# Editing a minibinder against a Massilia Lcl C-terminal domain

The binder covers a patch of strands and loops where aromatic and aliphatic side chains lie among polar ones. This surface belongs to an Lcl C-terminal domain-containing protein from an unclassified Massilia, and the sequence used may be a single domain of it.

Target sequence: MLVYKFPYWICSLGLVFTCAANGSQAAGAAGWTDAGNAVLVQEGARLGWTQSDNGQELNWDEAKAHCAELGAGWRLPKVDELAAIVDKARTDGDSAACGNARCKVPPLFRLSGSWHWSGSDLKKDGAEPSPLLAWGVQLVNGSKNQTFKFMPHGARALCVRLIGSVK

Starting design, a helical minibinder of 85 residues: GLSVAEQIEAAKQERRELWDRLRAKAGGDDAVRFMELVNQVVGPAADVLEALMEWLKNETPETREAAEKARENLLKTAAEVEAQD

The two are predicted to dock like this:
Amino acid sequence: MLVYKFPYWICSLGLVFTCAANGSQAAGAAGWTDAGNAVLVQEGARLGWTQSDNGQELNWDEAKAHCAELGAGWRLPKVDELAAIVDKARTDGDSAACGNARCKVPPLFRLSGSWHWSGSDLKKDGAEPSPLLAWGVQLVNGSKNQTFKFMPHGARALCVRLIGSVK
Amino acid sequence: GLSVAEQIEAAKQERRELWDRLRAKAGGDDAVRFMELVNQVVGPAADVLEALMEWLKNETPETREAAEKARENLLKTAAEVEAQD
């Protein structure tokens, strides 16, 4: 079975159906394109995502550094960007394995754990950054939670960049 | 009495012990439930450490009282969370 790779900048700039016209996509991959080079494109959001997380727990500073090391434009997702990839209505067959659990995200993702850092560190009242806490998302159910920046807590990192800034 | 630096280390230990109790309350390996419980105490827990660091930086009766009140609030909040069914 052959899967076409398209220049994702064309797929991301065209109509939703342009990228799907020359290939088939698995169930649960609607709105997502495998752009090759271990990058997934979220068509509606104009974001590219790493397909895999980093494979092991890390603290928040390490998570930020992990994404920065991928190259210009790569960063941790904002908490709302990360929560938005979760759809609680997904069945297990329409979800990604994540350690010993099922994460309710597109099954194209290759995840080693369910709890993921975001780049967001505003306090719950939204007025200012927290000196000690950052937000993460439990990909099993989309819950946003804060925890201590200095503790790994089993957290992993996925990384994002804007489409059109690819190098 | 403990110095402020020693109180910071004691507060970190108190936080570790609270986290262990919340993990046990969640059933041990239920990471989703554990983080839901943590989310209810993490603000007060951070307030304790922030207040202690401010007391270390500027040792006054006012900063000491703020740290003591933050700890009292954490203990009250933790007791309420641990009492949930």
């Amino acid at each position: 079975m052959l899967v076409y790779k398209f220049p994702y900048w064309i797929c991301s700039l065209g109509l939703v159906f342009t990228c799907a016209a020359n290939g088939s996509q698995a169930a649960g991959a609607a709105g997502w394109t495998d752009a090759g080079n271990a990058v997934l494109v979220q068509e509606g959001a104009r974001l590219g995502w790493t397909q895999s997380d980093n494979g092991q727990e890390l603290n928040w500073d390490e998570a930020k550094a992990h994404c920065a090391e991928l190259g210009a434009g790569w960063r941790l997702p904002k908490v709302d960007e990360l929560a938005a990839i979760v759809d609680k209505a997904r069945t297990d067959g329409d979800s990604a394995a994540c350690g010993n659990a099922r994460c309710k995200v597109p099954p194209l993702f290759r995840l080693s754990g369910s709890w993921h850092w975001s780049g967001s560190d505003l306090k719950k009242d939204g007025a200012e950054p927290s000196p000690l806490l950052a937000w993460g998302v439990q990909l099993v159910n989309g819950s946003k939670n804060q925890t201590f920046k200095f503790m790994p807590h089993g957290a992993r990192a996925l990384c994002v960049r804007l489409i059109g800034s690819v190098k | 009495g403990l110095s402020v630096a020693e109180q910071i280390e004691a507060a970190k230990q108190e936080r570790r012990e609270l986290w262990d109790r919340l993990r046990a309350k969640a059933g041990g390996d239920d990471a989703v439930r554990f983080m839901e419980l943590v989310n209810q105490v993490v603000g007060p827990a951070a307030d304790v450490l922030e207040a202690l660091m401010e007391w270390l930086k500027n040792e006054t009766p006012e900063t000491r009282e703020a740290a003591e009140k933050a700890r009292e609030n954490l203990l009250k909040t933790a007791a309420e969370v641990e009492a949930q069914d």

All structures and outcomes here are computational predictions, untested by experiment.

At the start, the binder's first helix meets target F148 and M151. Its second helix runs from target W115, Q138 and V140, past N145 and Q146, to F148, L133 and L132. Each design is made from, and compared with, the best one so far, called the reference. Edits always name binder residues.

## 1. E80K

E80K reverses a charge on the third helix, where E80 makes no lasting contact with the target. The edit appears to have no real effect on predicted binding and is not kept. K80 is also clear of the target, which probably explains why its charge matters little.

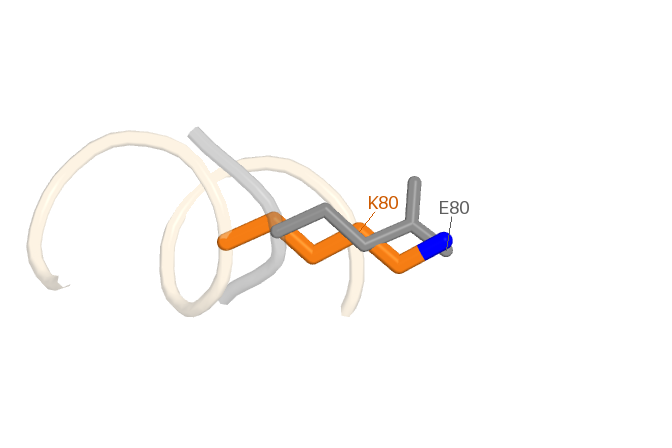
E80K, with the old side chain in gray and the new one in orange; target residues, blue in the close-ups, are too distant to appear here. These views use one predicted model apiece and draw its polar contacts as dashes; the discussion ignores those that don't recur across predictions.

## 2. E50P

On the second helix, E50P replaces a glutamate that forms a salt bridge with target K123 and lies against P131 and L132. Against the reference, it likely loses on binding by a wide margin. The variant cannot be placed reliably on the target. Proline lacks the backbone NH needed for helical hydrogen bonding, so a distorted helix is a plausible cause.

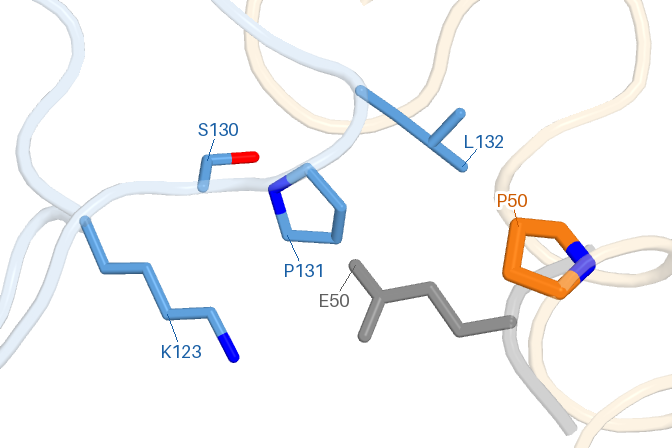
E50P, with the variant laid onto the earlier pose, beside target K123, S130, P131 and L132.

## 3. W19F

The edit under evaluation is W19F, at a first-helix tryptophan resting against target F148. The resulting binder is predicted to be tighter and becomes the reference. F19 keeps the contact with F148. The smaller ring may fit more comfortably while preserving aromatic packing, although the contacts alone do not explain the gain.

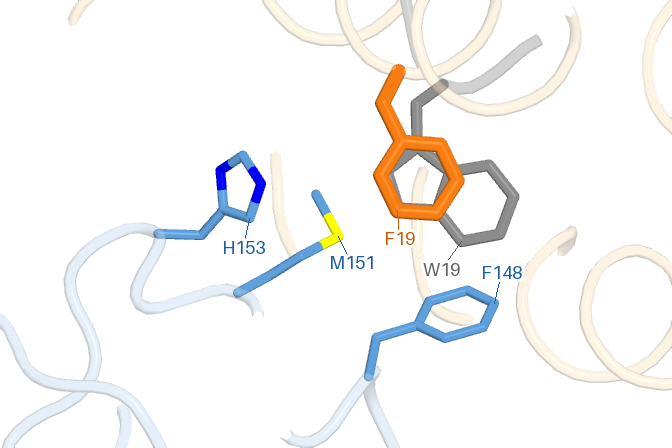
W19F beside target F148, M151 and H153.

## 4. F19A and R23G

F19A removes the ring that meets target F148, and R23G removes a first-helix side chain with no persistent target contact. The pair appears to impair predicted binding and is discarded. A19 only grazes target M151 and G23 stays out of contact, while binder R16 and L49 gain contacts with target M151 and F150, respectively. Lost aromatic packing or a helix loosened by glycine could each be responsible.

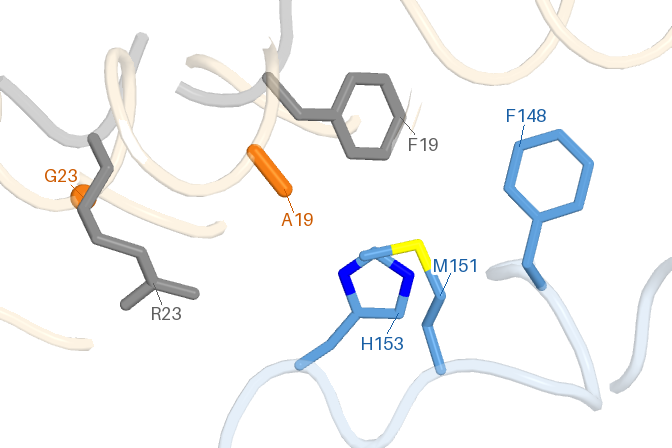
F19A and R23G near target F148, M151 and H153.

## 5. A46I

A46I enlarges a second-helix alanine that sits against target L133 and F148. Compared with the reference, it likely loses heavily on binding. No dependable binding mode emerges. Isoleucine suits these neighbours chemically, but its branched side chain probably needs more room than they leave.

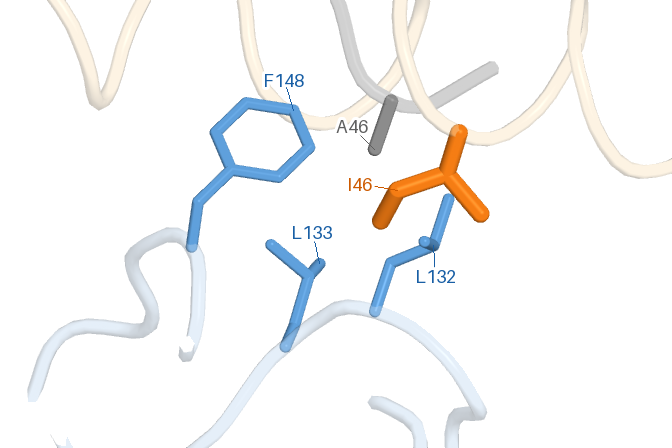
A46I among target L132, L133 and F148.

## 6. F19L and F34L

This design turns F19, which contacts target F148, and F34, which brushes target H153 from the second helix, into leucines. The result is predicted to be a much looser binder than the reference, and its position on the target is uncertain. Leucine may be a poor substitute for a flat ring at either site, but the two effects cannot be separated.

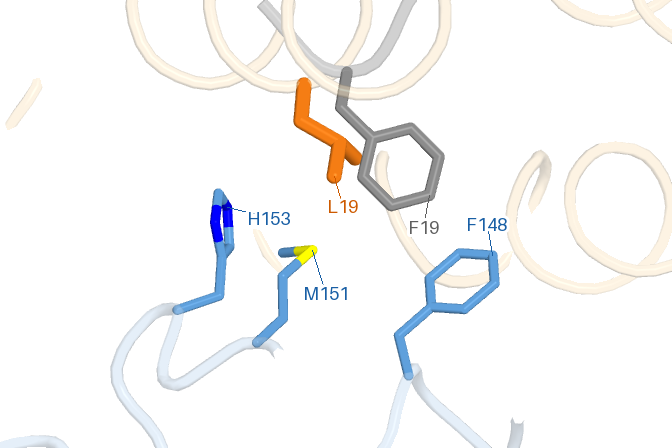
F19L beside target F148, M151 and H153.

## 7. R23F and V32R

R23F changes an arginine that has no stable target contact, while V32R changes a second-helix valine lying against target Q138. Together they appear to weaken predicted binding and are dropped. F23 finds no partner, and R32 lies against target V140 instead of Q138. An exposed ring or a charge beside a nonpolar residue could be unfavorable, but neither edit is isolated here.

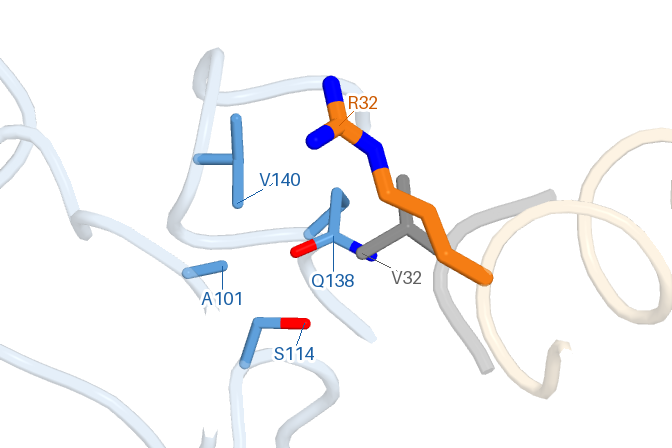
V32R near target A101, S114, Q138 and V140.

## 8. V42Y and A46V

V42Y and A46V enlarge residues one turn apart on the second helix. V42 contacts target Q146, T147 and F148, and A46 contacts L133 and F148. Against the reference, the pair likely loses badly on binding. The prediction settles on no trustworthy arrangement of the complex. Crowding would agree with the A46I result, though the share due to tyrosine is unknown.

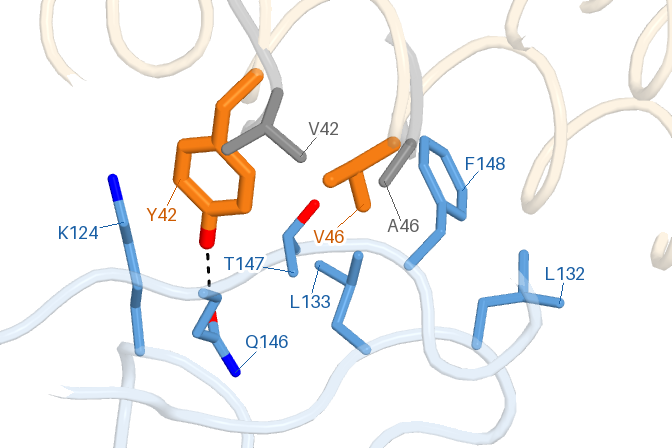
V42Y and A46V beside target L132, L133, Q146, T147 and F148.

## 9. A46G

Here the edit is A46G, which removes the methyl group facing target L133 and F148. The resulting binder is expected to be far looser than the reference and has no well-defined placement. Glycine probably leaves a gap and makes the helix more flexible. With isoleucine also disfavored, the position seems to need a small side chain that supports a helix.

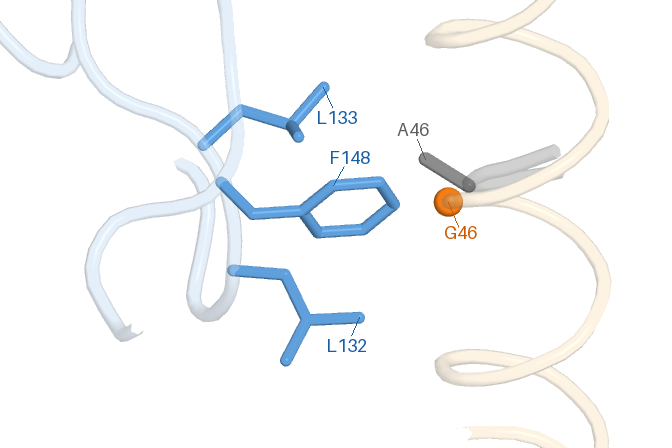
A46G among target L132, L133 and F148.

## 10. M53E

M53E puts a charge on the second helix, where methionine only skims target L132. It appears to improve predicted binding greatly, and this design, which also carries W19F, becomes the reference.

E53 itself makes no sustained target contact. Elsewhere, binder K12 now meets target F150, and binder R16 meets F150 and M151, while binder E50 loses its salt bridge to target K123 and its contact with P131. The gain therefore seems indirect, perhaps a shift in seating that brings the first helix closer.

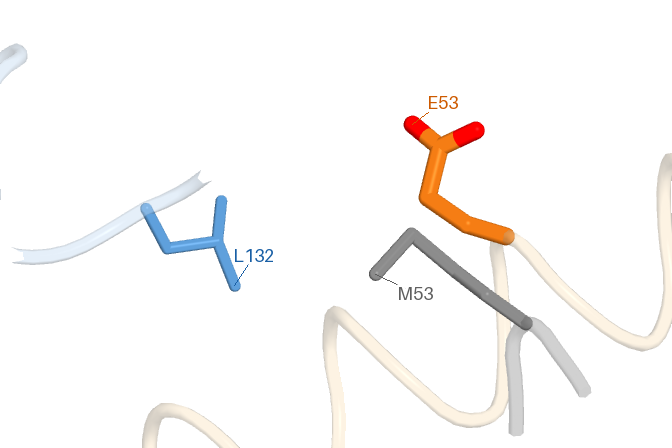
M53E near target L132.

## 11. V38I

V38I adds a carbon to a second-helix valine in marginal contact with target T147. Against the reference, it likely loses on binding by a large margin. I38 remains marginal and binder V42 gains a contact with T147, but binder K12 and R16 lose their hold on the loop bearing target F150 and M151. The extra bulk may tilt the binder enough to lift the first helix.

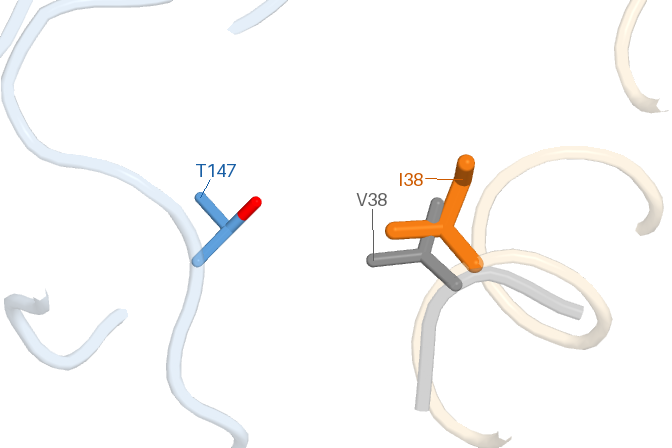
V38I beside target T147.

## 12. A31E and M35R

This design combines A31E and M35R on the second helix. A31 lightly touches target S114 and Q138, and M35 lies against W115 and T147. The resulting binder is predicted to be tighter and becomes the reference, carrying both edits along with W19F and M53E.

E31 forms a salt bridge with target R156. R35 keeps the W115 contact and hydrogen bonds to the backbone of target H153, a dual role suited to arginine's long stem and polar tip. Binder D20 gains a hydrogen bond to H153, and the backbone of binder D29 gains one to target N100. Binder V42 trades target F148 for T147, and binder V32 leaves Q138. The added polar pairing probably helps, but neither edit can take the credit alone.

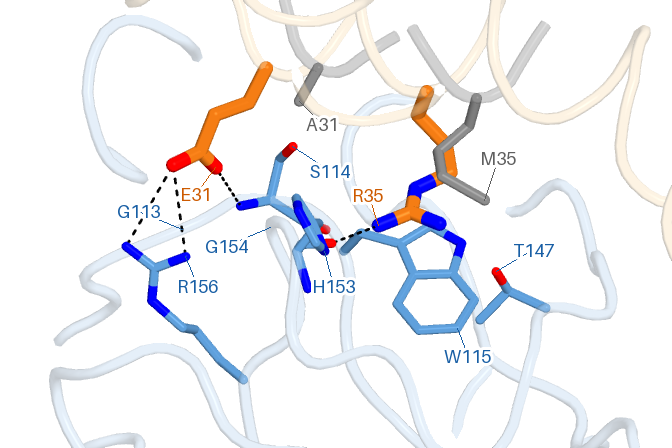
A31E and M35R near target S114, W115, T147, H153 and R156.

## 13. E31Y

E31Y replaces the glutamate paired with target R156. It appears to impair predicted binding severely. Y31 rests against target G154 and cannot form the salt bridge. Binder R16 also loses target F150, and binder D20 and R23 lose H153. The charge pair may anchor the wider interface, although tyrosine's bulk could contribute to the loss.

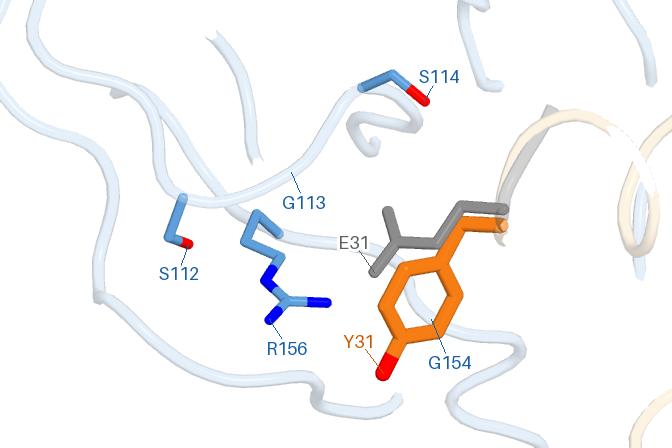
E31Y near target S114, G154 and R156.

## 14. R23F

R23F is now tested alone, in a reference where R23 forms a salt bridge with target E57 and lies along H153. Against that reference, it likely loses on binding. F23 holds neither contact, which suggests that arginine's charge and reach are useful in this arrangement.

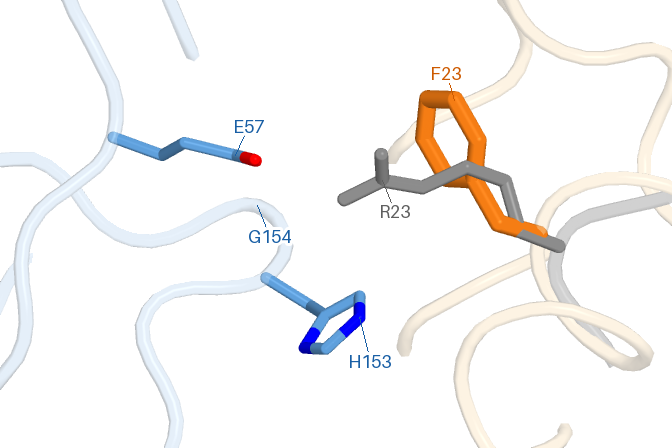
R23F near target E57, H153 and G154.

## 15. E50F

The next edit is E50F, at a glutamate that now contacts only target L132. The resulting binder is predicted to be about as tight as the reference, which stays in place. F50 touches target P131 as well as L132, while binder V42 loses target L133. These small changes may offset each other.

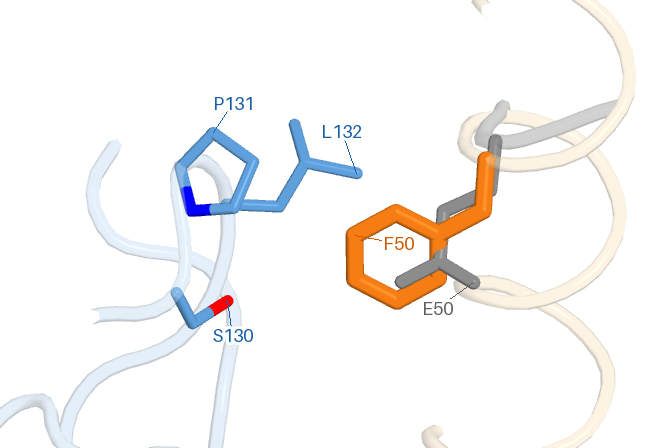
E50F beside target S130, P131 and L132.

## 16. D20M

D20M replaces the first-helix aspartate that hydrogen bonds to target H153. The edit appears to reduce predicted binding. M20 finds no regular partner, and binder K12 and R16 come away from the target's F150 and M151 loop. Binder V32 regains target Q138, and binder N39 makes backbone-involving hydrogen bonds with target K124 and Q146, evidently without compensating. The aspartate probably helps hold the first helix in place.

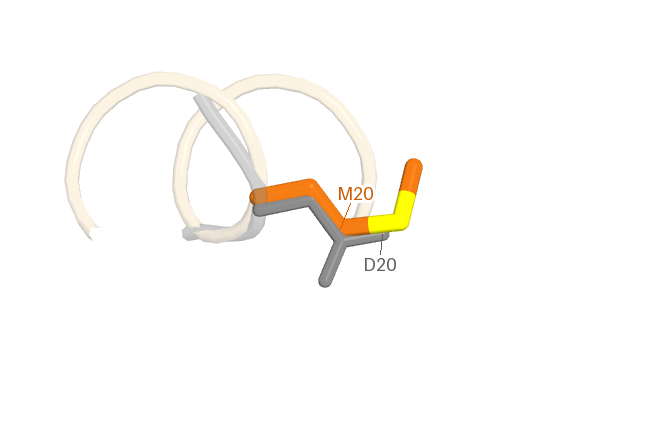
D20M, with the old binder laid onto the new pose and no target residue near enough to draw.

## 17. E50R

E50R reverses the charge of the residue lying against target L132. Compared with the reference, it likely ties on binding and is not adopted. R50 makes only glancing contact with target L132 and L133. Since glutamate, phenylalanine and arginine perform similarly here, the earlier loss with proline more likely reflects the backbone.

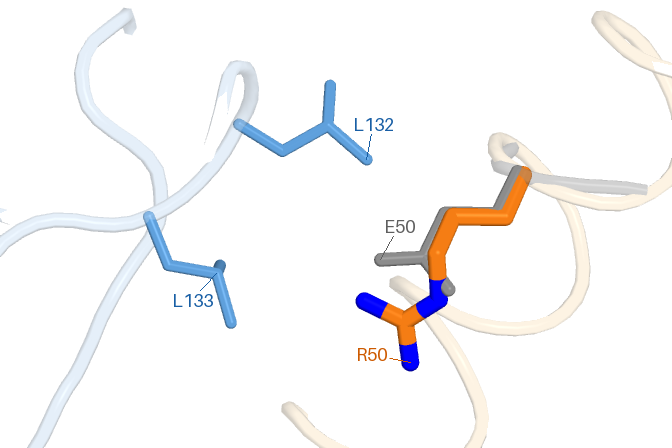
E50R beside target L132 and L133.

## 18. F19S

This design tests F19S, at a ring that now contacts target F148, M151 and H153. The resulting binder is predicted to be looser than the reference. S19 reaches only H153, binder D20 and R23 lose that histidine, and binder A46 loses target L133. Serine is probably too small and polar to bridge the patch, in keeping with the poorer designs containing alanine or leucine here.

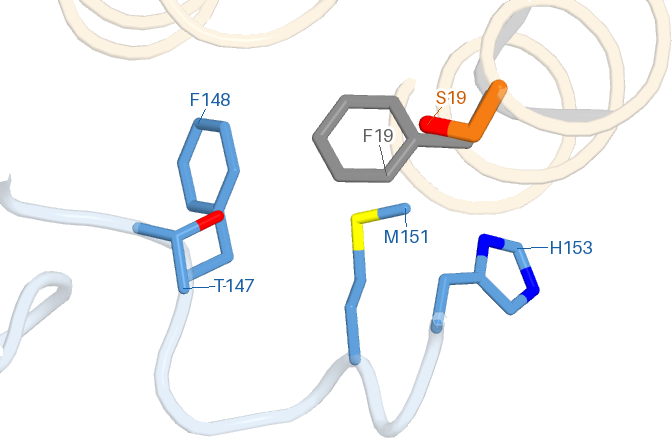
F19S near target T147, F148, M151 and H153.

## What the target favors

The best design is design 12, which carries W19F, A31E, M35R and M53E. It is predicted to bind far better than the start, with a confidently modelled interface.

Final sequence: GLSVAEQIEAAKQERRELFDRLRAKAGGDDEVRFRELVNQVVGPAADVLEALEEWLKNETPETREAAEKARENLLKTAAEVEAQD

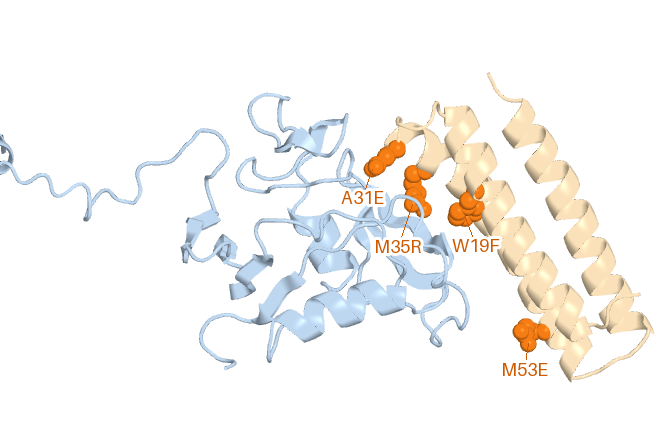
The final complex, with the target in pale blue, the binder in pale orange and the side chains that differ from the start as orange spheres.

The predictions favor close nonpolar packing around target L132, L133 and F148, supplied by binder F19, V42, A45, A46 and L49. Phenylalanine is the best residue tried at position 19, and alanine the best at 46. The better designs also keep binder K12 and R16 against the target's F150 and M151 loop.

Beside that patch, the predictions favor matched polar groups: binder E31 with target R156, R23 with target E57, D20 with target H153, and R35 spanning target W115 and the H153 backbone. Glutamate is preferred to methionine at binder position 53, apparently indirectly, while position 50 tolerates varied side chains and position 80 a charge reversal.

The changes to avoid are extra bulk at binder position 38 or 46, glycine at 46, proline at 50, loss of the ring at 19, and uncharged, bulky replacements for D20, R23 or E31.